# Mutations in a minibinder directed at mannonate dehydratase

The binder covers a surface of mannonate dehydratase formed by an N-terminal segment, the helix that follows it, and a loop leading into an exposed strand. The 88-residue starting design lays its first strand along this surface, with its helix alongside.

Target sequence: MLGSLEGMKRLIETVPSEVNGLNFCQGTVAEMGVDVIAAIRYFGSRGKIHHVHFRNVKGFIPRFDESFIDDGDVDMLEAMRAYKEVGYTGTIMPDHTPRVAGDGPGVQRGIAFALGYIKALMRAVDASEE

Starting binder sequence: SHHDYHYILFNVEMIVELDKKNALTFEIRVFKDKKGDLFLDLDVLFRGKVKDIYIKLDLSLSDNEIMDIVIDTVLSQLAYYSKIVKNQ

Backbone model:
Amino acid sequence: MLGSLEGMKRLIETVPSEVNGLNFCQGTVAEMGVDVIAAIRYFGSRGKIHHVHFRNVKGFIPRFDESFIDDGDVDMLEAMRAYKEVGYTGTIMPDHTPRVAGDGPGVQRGIAFALGYIKALMRAVDASEE
Amino acid sequence: SHHDYHYILFNVEMIVELDKKNALTFEIRVFKDKKGDLFLDLDVLFRGKVKDIYIKLDLSLSDNEIMDIVIDTVLSQLAYYSKIVKNQ
């Protein structure tokens, strides 16, 4: 299957660069029907995740929808644990998120909610290791 | 790139560093349009400029053959921009 973990592996591993890597959008990975947690562990443990778009979705090809960060099919707590387990220290950001009531084109309320959620998950994962 | 991605089969964004100051970003999409025609849409971002490579693919291609085309296209662009960076 073209949109698969094996397809992603083949792309990354065939291109000759020690420093190549993914702008890893876990939402796009989920939309292809790929196991997000497995992909984080595989590429992250190999240093192949350079940036993370931490967003959520419901469904996968051929039918999926962007969801609020807390209300989709991706287990966001397990995703955050996986990024920590593989030693990822780069940027984690939502990139985009659904609008909430009262949002304008900048989606400021939606982004603020997503950032708060991300910060809470990071703290939760850090606390659970102590 | 701005195309009608009716049915996306592959969607990956990859960064390749050419040197400490230069990188390429590849936005790689394989999709079918409303008519069921198959396409590779590959955007190459370099120094704030975007090159859109848009190729109609034969529907008889296997997944491995499609990935061969994707990889060959990426490698061709990598070679092209590596040469540009070295000659500056």
């Amino acid at each position: 299957m073209l949109g698969s973990l094996e397809g992603m592996k083949r792309l990354i591993e065939t291109v000759p660069s020690e420093v190549n890597g993914l702008n890893f959008c876990q939402g796009t990975v989920a939309e292809m029907g790929v196991d997000v947690i497995a992909a984080i562990r595989y590429f992250g443990s190999r240093g192949k995740i350079h940036h993370v778009h931490f967003r959520n979705v419901k469904g996968f090809i051929p039918r999926f929808d962007e969801s609020f960060i807390d209300d989709g099919d991706v287990d966001m707590l397990e995703a955050m644990r996986a990024y920590k387990e593989v030693g990822y220290t780069g940027t984690i950001m939502p990139d985009h998120t659904p609008r909430v009531a009262g949002d304008g084109p900048g989606v400021q309320r939606g982004i603020a909610f997503a950032l708060g959620y991300i910060k809470a998950l990071m703290r939760a994962v850090d606390a659970s290791e102590e | 790139s701005h195309h009608d991605y009716h049915y996306i089969l592959f969607n990956v964004e990859m960064i390749v560093e050419l040197d400490k100051k230069n990188a390429l970003t590849f936005e790689i999409r394989v999709f079918k349009d409303k008519k069921g025609d198959l396409f590779l849409d590959l955007d190459v971002l370099f120094r704030g400029k975007v090159k859109d490579i848009y190729i109609k693919l034969d529907l008889s291609l296997s997944d491995n053959e499609i990935m061969d085309i994707v990889i060959d296209t990426v490698l061709s662009q990598l070679a092209y921009y590596s040469k540009i960076v070295k000659n500056q």

All structures and binding effects described here are computed, and would need to be confirmed by experiment. Each variant is made from, and compared with, the best design so far, called the incumbent. Mutations are always in the binder.

## The target's N-terminus and exposed strand

Leu9Val in the first strand, combined with Asp63Glu in the helix, lowers predicted affinity and is dropped. Val9 keeps the backbone hydrogen bond to target Gly3 and adds packing on target Leu2. Glu63, like the shorter aspartate, packs on target Met1 and Leu2 and hydrogen-bonds to their backbone. These contacts do not explain the decline, and neither mutation can be singled out.

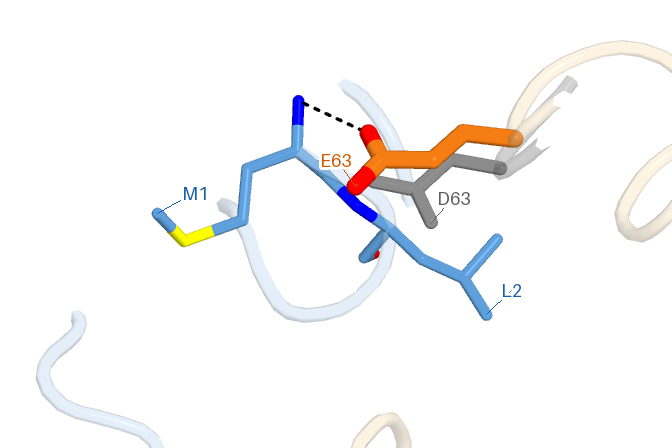
Asp63Glu beside target Met1 and Leu2, with the old side chain gray, the new one orange and target residues blue. The close-ups each come from a single predicted structure, whose polar contacts are dashed; the description keeps to bonds found in a majority of the models.

Ile8Val with Ile15Leu, both in the first strand, is predicted to be neutral, so the starting design stays. Position 8 only grazes target Ile61 with either side chain. Leu15 retains the backbone hydrogen bond to target Gly21 but packs on target His50 instead of Asn23, while binder Leu75 loses target Val15.

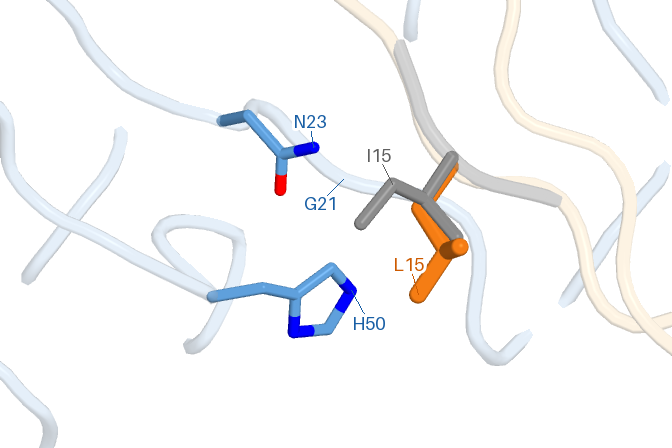
Ile15Leu with target Gly21, Asn23 and His50.

With Glu13Lys, midway along the same strand, the modelled interaction gets weaker, and the mutation is discarded. Lysine preserves the backbone pairing and packing with target Asn23, but not the side-chain hydrogen bond. Glutamate can accept a bond from the asparagine amide, whereas the lysine side chain can only donate, which may account for the difference. Binder Ile15 also loses target Asn23, and Leu75 loses target Val15.

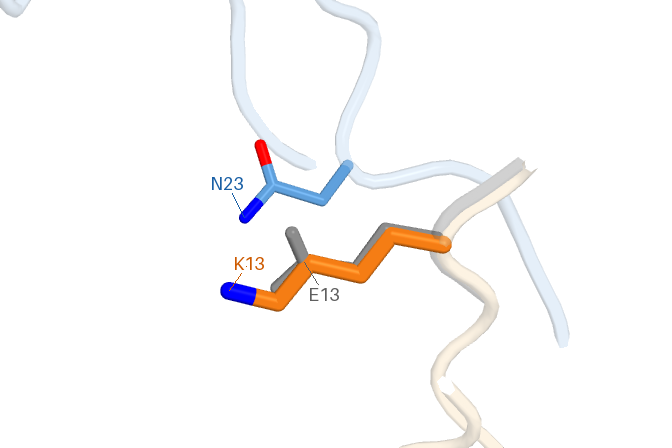
Glu13Lys beside target Asn23.

Asn11Ser, also in this strand, leaves predicted affinity about level and is not retained. Asparagine packs on target Thr28, whereas the smaller serine only brushes Thr28 and Met32; elsewhere, binder Leu78 comes to rest on target Pro16. Close packing at position 11 appears dispensable.

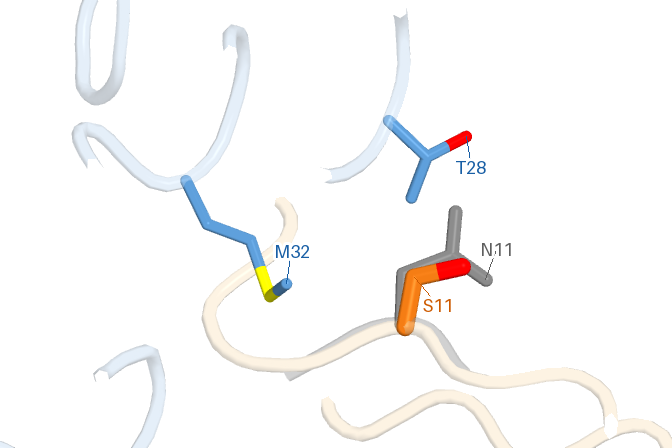
Asn11Ser with target Thr28 and Met32.

## The target's loop and its neighbours

Leu78Tyr, in the binder helix, comes out ahead in the prediction and becomes the incumbent. Leucine makes only glancing contact with target Val15, but tyrosine packs on target Pro16, plausibly because an aromatic face suits a proline ring. Other binder residues engage too: Met14 packs on target Asn20, Glu17 forms a backbone hydrogen bond with target Val19, and Ile71 reaches target Val15.

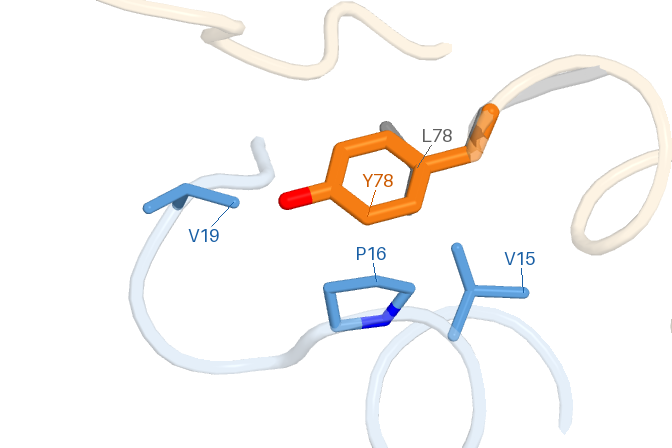
Leu78Tyr with target Val15, Pro16 and Val19.

Glu13Lys, now alongside Tyr78, is predicted to be deleterious and is set aside. The side-chain hydrogen bond to target Asn23 again disappears, supporting the earlier inference. Binder Val16 gains target Val15 and Tyr78 bonds to the target Pro16 backbone, but binder Phe10, Met14 and Glu17 lose contacts with target Met8, Asn20 and Val19, respectively.

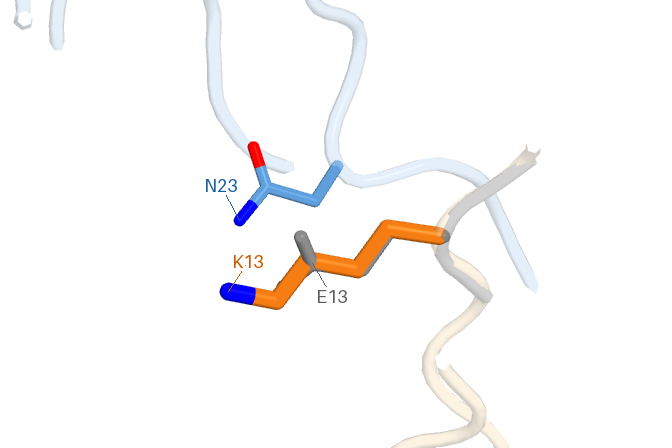
Glu13Lys and target Asn23, in the design carrying Tyr78.

The strand mutation Ile15Pro comes out behind in the prediction and is not kept. Proline keeps a backbone hydrogen bond to target Gly21 and packs more widely, on target Gly21, Leu22, Asn23 and His50. However, it lacks an amide hydrogen and constrains the backbone, which may disturb the paired strand. Consistent with this, binder Glu17 loses its bond to target Val19, and Met14 loses target Asn20.

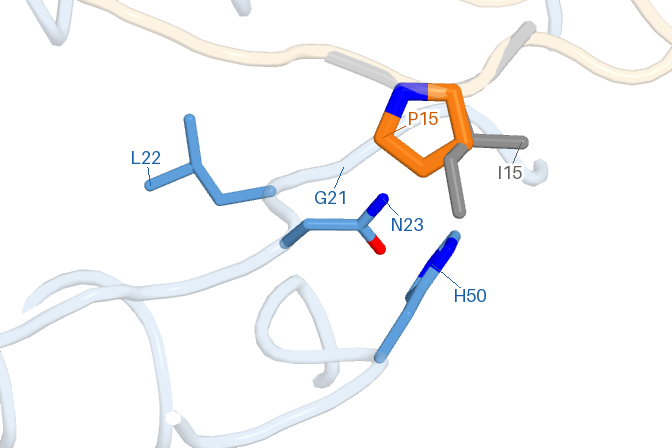
Ile15Pro among target Gly21, Leu22, Asn23 and His50.

Ile8Val on its own makes no appreciable difference to predicted affinity, and the incumbent stands. Both side chains lie at the fringe of target Ile61, so removing a methyl group probably costs little.

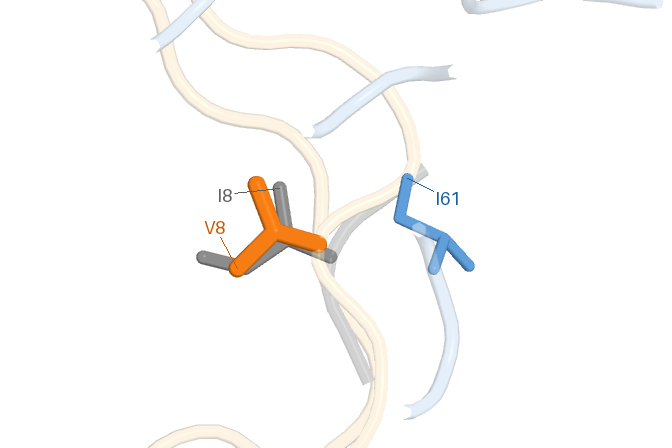
Ile8Val near target Ile61.

Predicted affinity is lower with Glu17Leu, at the end of the first strand, and this variant is dropped. Packing on target Val19 replaces the backbone hydrogen bond to that residue. Binder Ile15 gains target His50, but Met14 loses target Asn20 and Ile71 loses target Val15. A hydrophobic side chain is evidently not sufficient here.

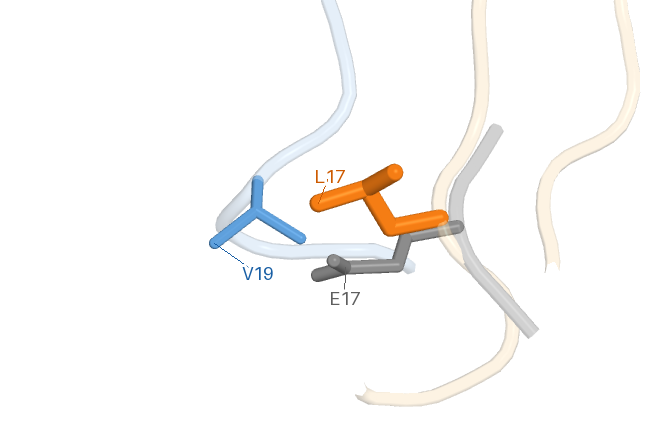
Glu17Leu beside target Val19.

Glu17Pro is predicted to be beneficial and joins Tyr78 in the incumbent. Like leucine, proline trades the backbone bond for packing on target Val19, with the same losses at binder Met14 and Ile71; Val74 also leaves target Val15. Binder Val16 now packs on target Val15, and Tyr78 hydrogen-bonds to the target Pro16 backbone. Since leucine makes the same trade, proline's advantage may come from its ring holding the strand end in a suitable shape.

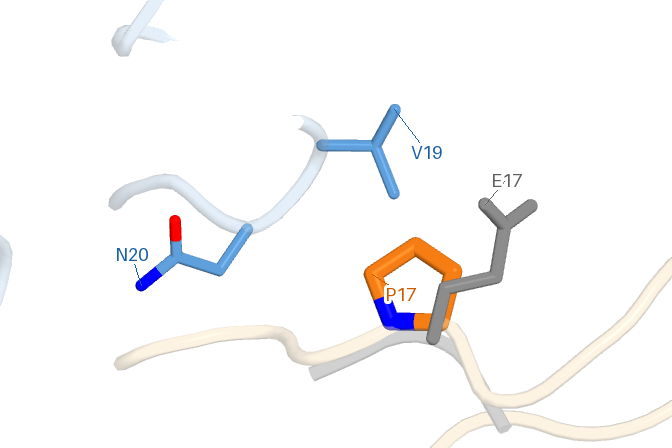
Glu17Pro with target Val19 and Asn20.

Tyr78Val makes the modelled interaction much weaker and is rejected. The short valine has no stable contact with the target, forfeiting both the packing and the hydrogen bond at target Pro16. Binder Val74 regains target Val15, but Met14 loses it, and Val16 loses target Asn20. Position 78 seems to need enough length to reach the loop.

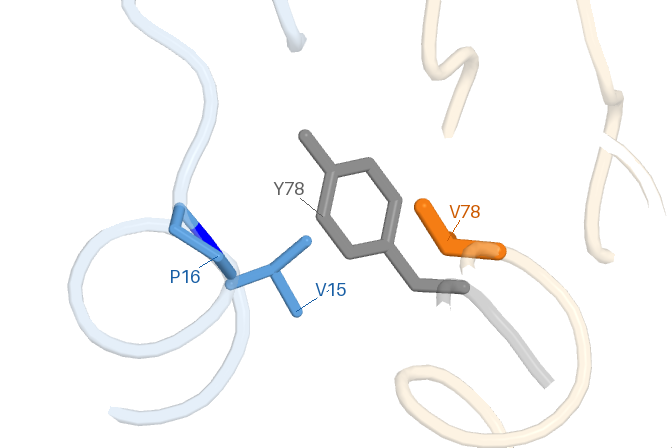
Tyr78Val with target Val15 and Pro16.

## The binder's helix and first strand

Glu27Pro in the second strand, together with Asp68Asn in the helix, raises predicted affinity, and both are carried forward. Position 27 has no persistent target contact before or after. At position 68, a salt bridge to target Arg10 becomes a neutral hydrogen bond, and binder Asn64 gains a side-chain bond to the same arginine. The gain could reflect this polar arrangement, an effect of proline on the binder's fold, or both.

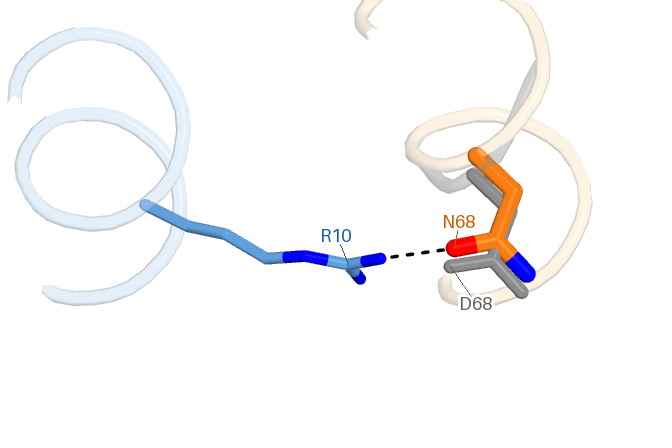
Asp68Asn beside target Arg10.

Val74Trp, in the helix, comes out far behind in the prediction and is discarded. Valine lightly touches target Leu11 and Val15, whereas tryptophan packs on Val15. At the same time, binder Leu75 loses that residue and Tyr78 loses its bond to target Pro16. The bulky indole probably crowds its neighbours away from the loop.

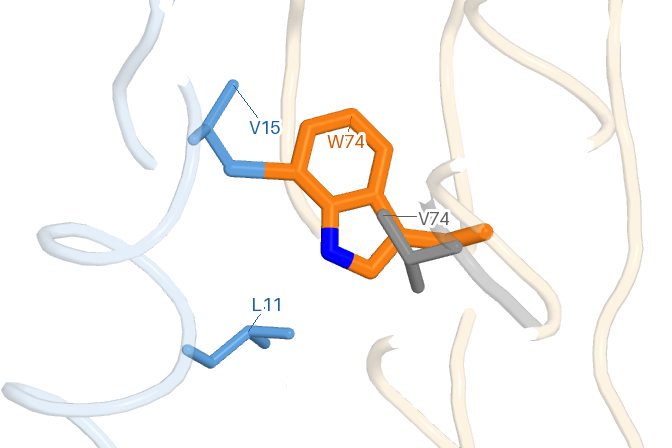
Val74Trp with target Leu11 and Val15.

For Ile8Tyr with Tyr78Met, predicted affinity is essentially unchanged, so the incumbent is kept. Tyr8 remains marginal to target Ile61. Met78 packs on target Val15 in place of the interactions with Pro16, while binder Val16 loses target Asn20 and Leu75 loses target Val15. A long side chain may thus serve at position 78 without a hydrogen bond, although compensation by Tyr8 cannot be excluded.

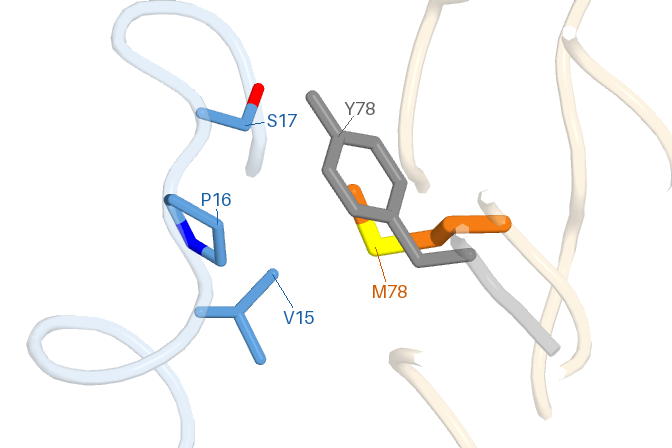
Tyr78Met with target Val15, Pro16 and Ser17.

Ile15Phe lowers predicted affinity sharply and is not retained. Isoleucine packs on target Asn23 and His50 in the incumbent; phenylalanine keeps His50 and the backbone bond to target Gly21, but loses Asn23. Leucine showed the same contacts in a neutral variant, so the size and rigidity of the ring are a likelier cause than the missing contact.

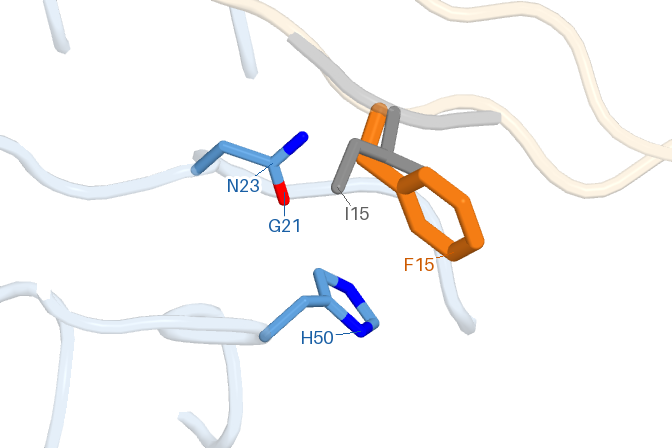
Ile15Phe with target Gly21, Asn23 and His50.

Tyr78Val, in the incumbent that now carries Pro27 and Asn68, is predicted to be strongly deleterious and is dropped. Valine again falls short of target Pro16, and binder Val16 loses target Asn20. New packing by binder Met14 on target Asn20 and Val74 on target Val15 does not compensate, reinforcing the case for reach at this position.

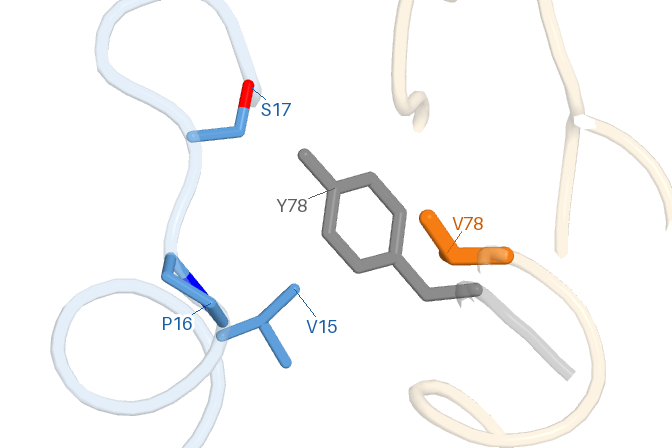
Tyr78Val with target Val15, Pro16 and Ser17.

When Leu9Arg and Val16Phe enter the first strand together, the modelled interaction gets much weaker, and neither is kept. Arg9 preserves the backbone bond to target Gly3. Phe16 extends valine's packing on target Asn20 to Val15 and Ser17. However, binder Met14 loses target Val15, Ile28 loses target Leu11, and Tyr78 loses its bond to target Pro16. Crowding by phenylalanine is plausible, but the arginine could also be responsible.

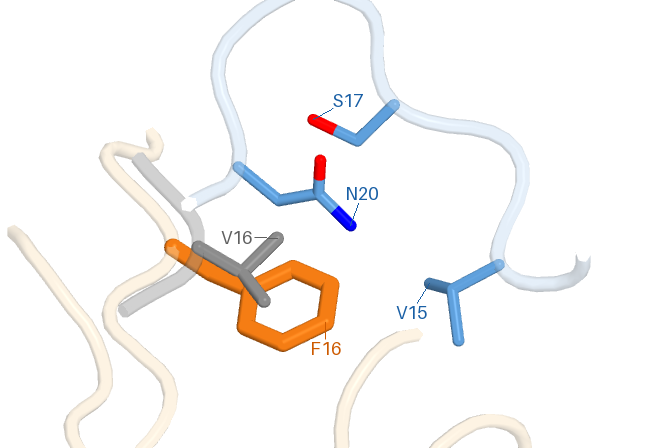
Val16Phe with target Val15, Ser17 and Asn20.

Predicted affinity is far lower with Asn11Leu, and the incumbent is unchanged. Leucine packs on target Thr28 just as asparagine does, so the contacts offer no explanation. Given that serine was tolerated, this strand position may prefer a small or polar side chain.

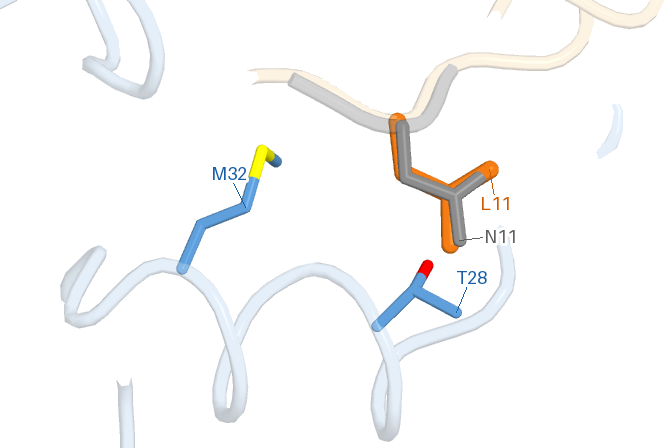
Asn11Leu with target Thr28 and Met32.

Val70Ser, in the helix, comes out far behind in the prediction and is rejected. Valine only skims target Leu11, yet with serine the complex cannot be modelled reliably, so no new contacts can be assigned. The valine may support the binder's hydrophobic core, a role that a small polar residue would fill poorly.

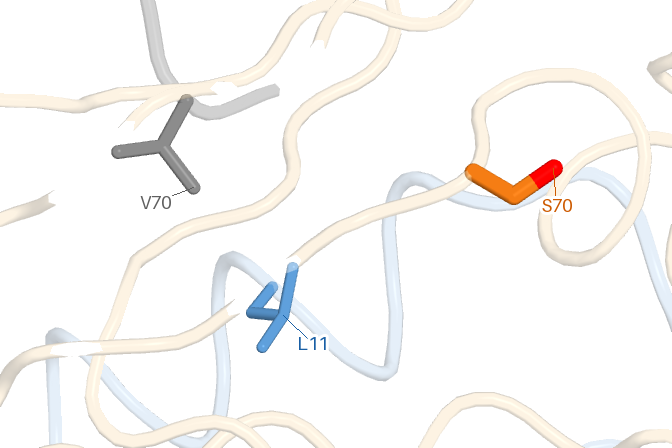
Val70Ser near target Leu11, with the variant superimposed on the earlier design's pose.

## The resulting interface

The best design overall carries Glu17Pro, Glu27Pro, Asp68Asn and Leu78Tyr. It comes out far ahead of the starting design in the prediction, and its interface is modelled with confidence.

Final binder sequence: SHHDYHYILFNVEMIVPLDKKNALTFPIRVFKDKKGDLFLDLDVLFRGKVKDIYIKLDLSLSDNEIMNIVIDTVLSQYAYYSKIVKNQ

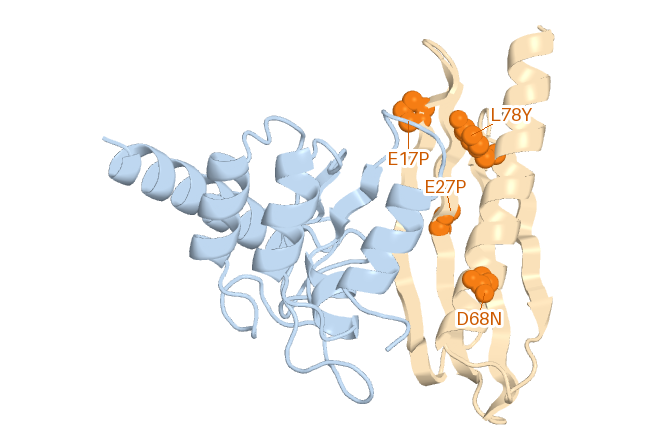
The final complex, with the target pale blue, the binder pale orange and side chains that differ from the start as orange spheres.

The predictions favor a binder strand whose backbone pairs with target Gly3, Asn23 and Gly21 through positions 9, 13 and 15. Binder Phe10, Val12, Met14, Ile28, Val30, Ile66, Met67, Ile71 and Leu75 provide a hydrophobic surface over target Leu2, Leu11, Val15 and their neighbours, although these positions were not varied.

Among the binder positions tested, the predictions favor glutamate at 13 for target Asn23, isoleucine or perhaps leucine at 15, and proline at 17 against target Val19. They also favor a small polar residue at 11 and a long side chain at 78, with tyrosine on target Pro16 the best supported. Asn68 at target Arg10 is supported only jointly with Pro27, while position 8 appears permissive.

The models argue against leucine at 11 or 17, lysine at 13, proline or phenylalanine at 15, serine at 70, tryptophan at 74 and valine at 78. The pairs Val9 with Glu63 and Arg9 with Phe16 are also disfavored. Added bulk appears useful where it spans a gap to the target's loop, and costly where it may displace neighbours already in contact.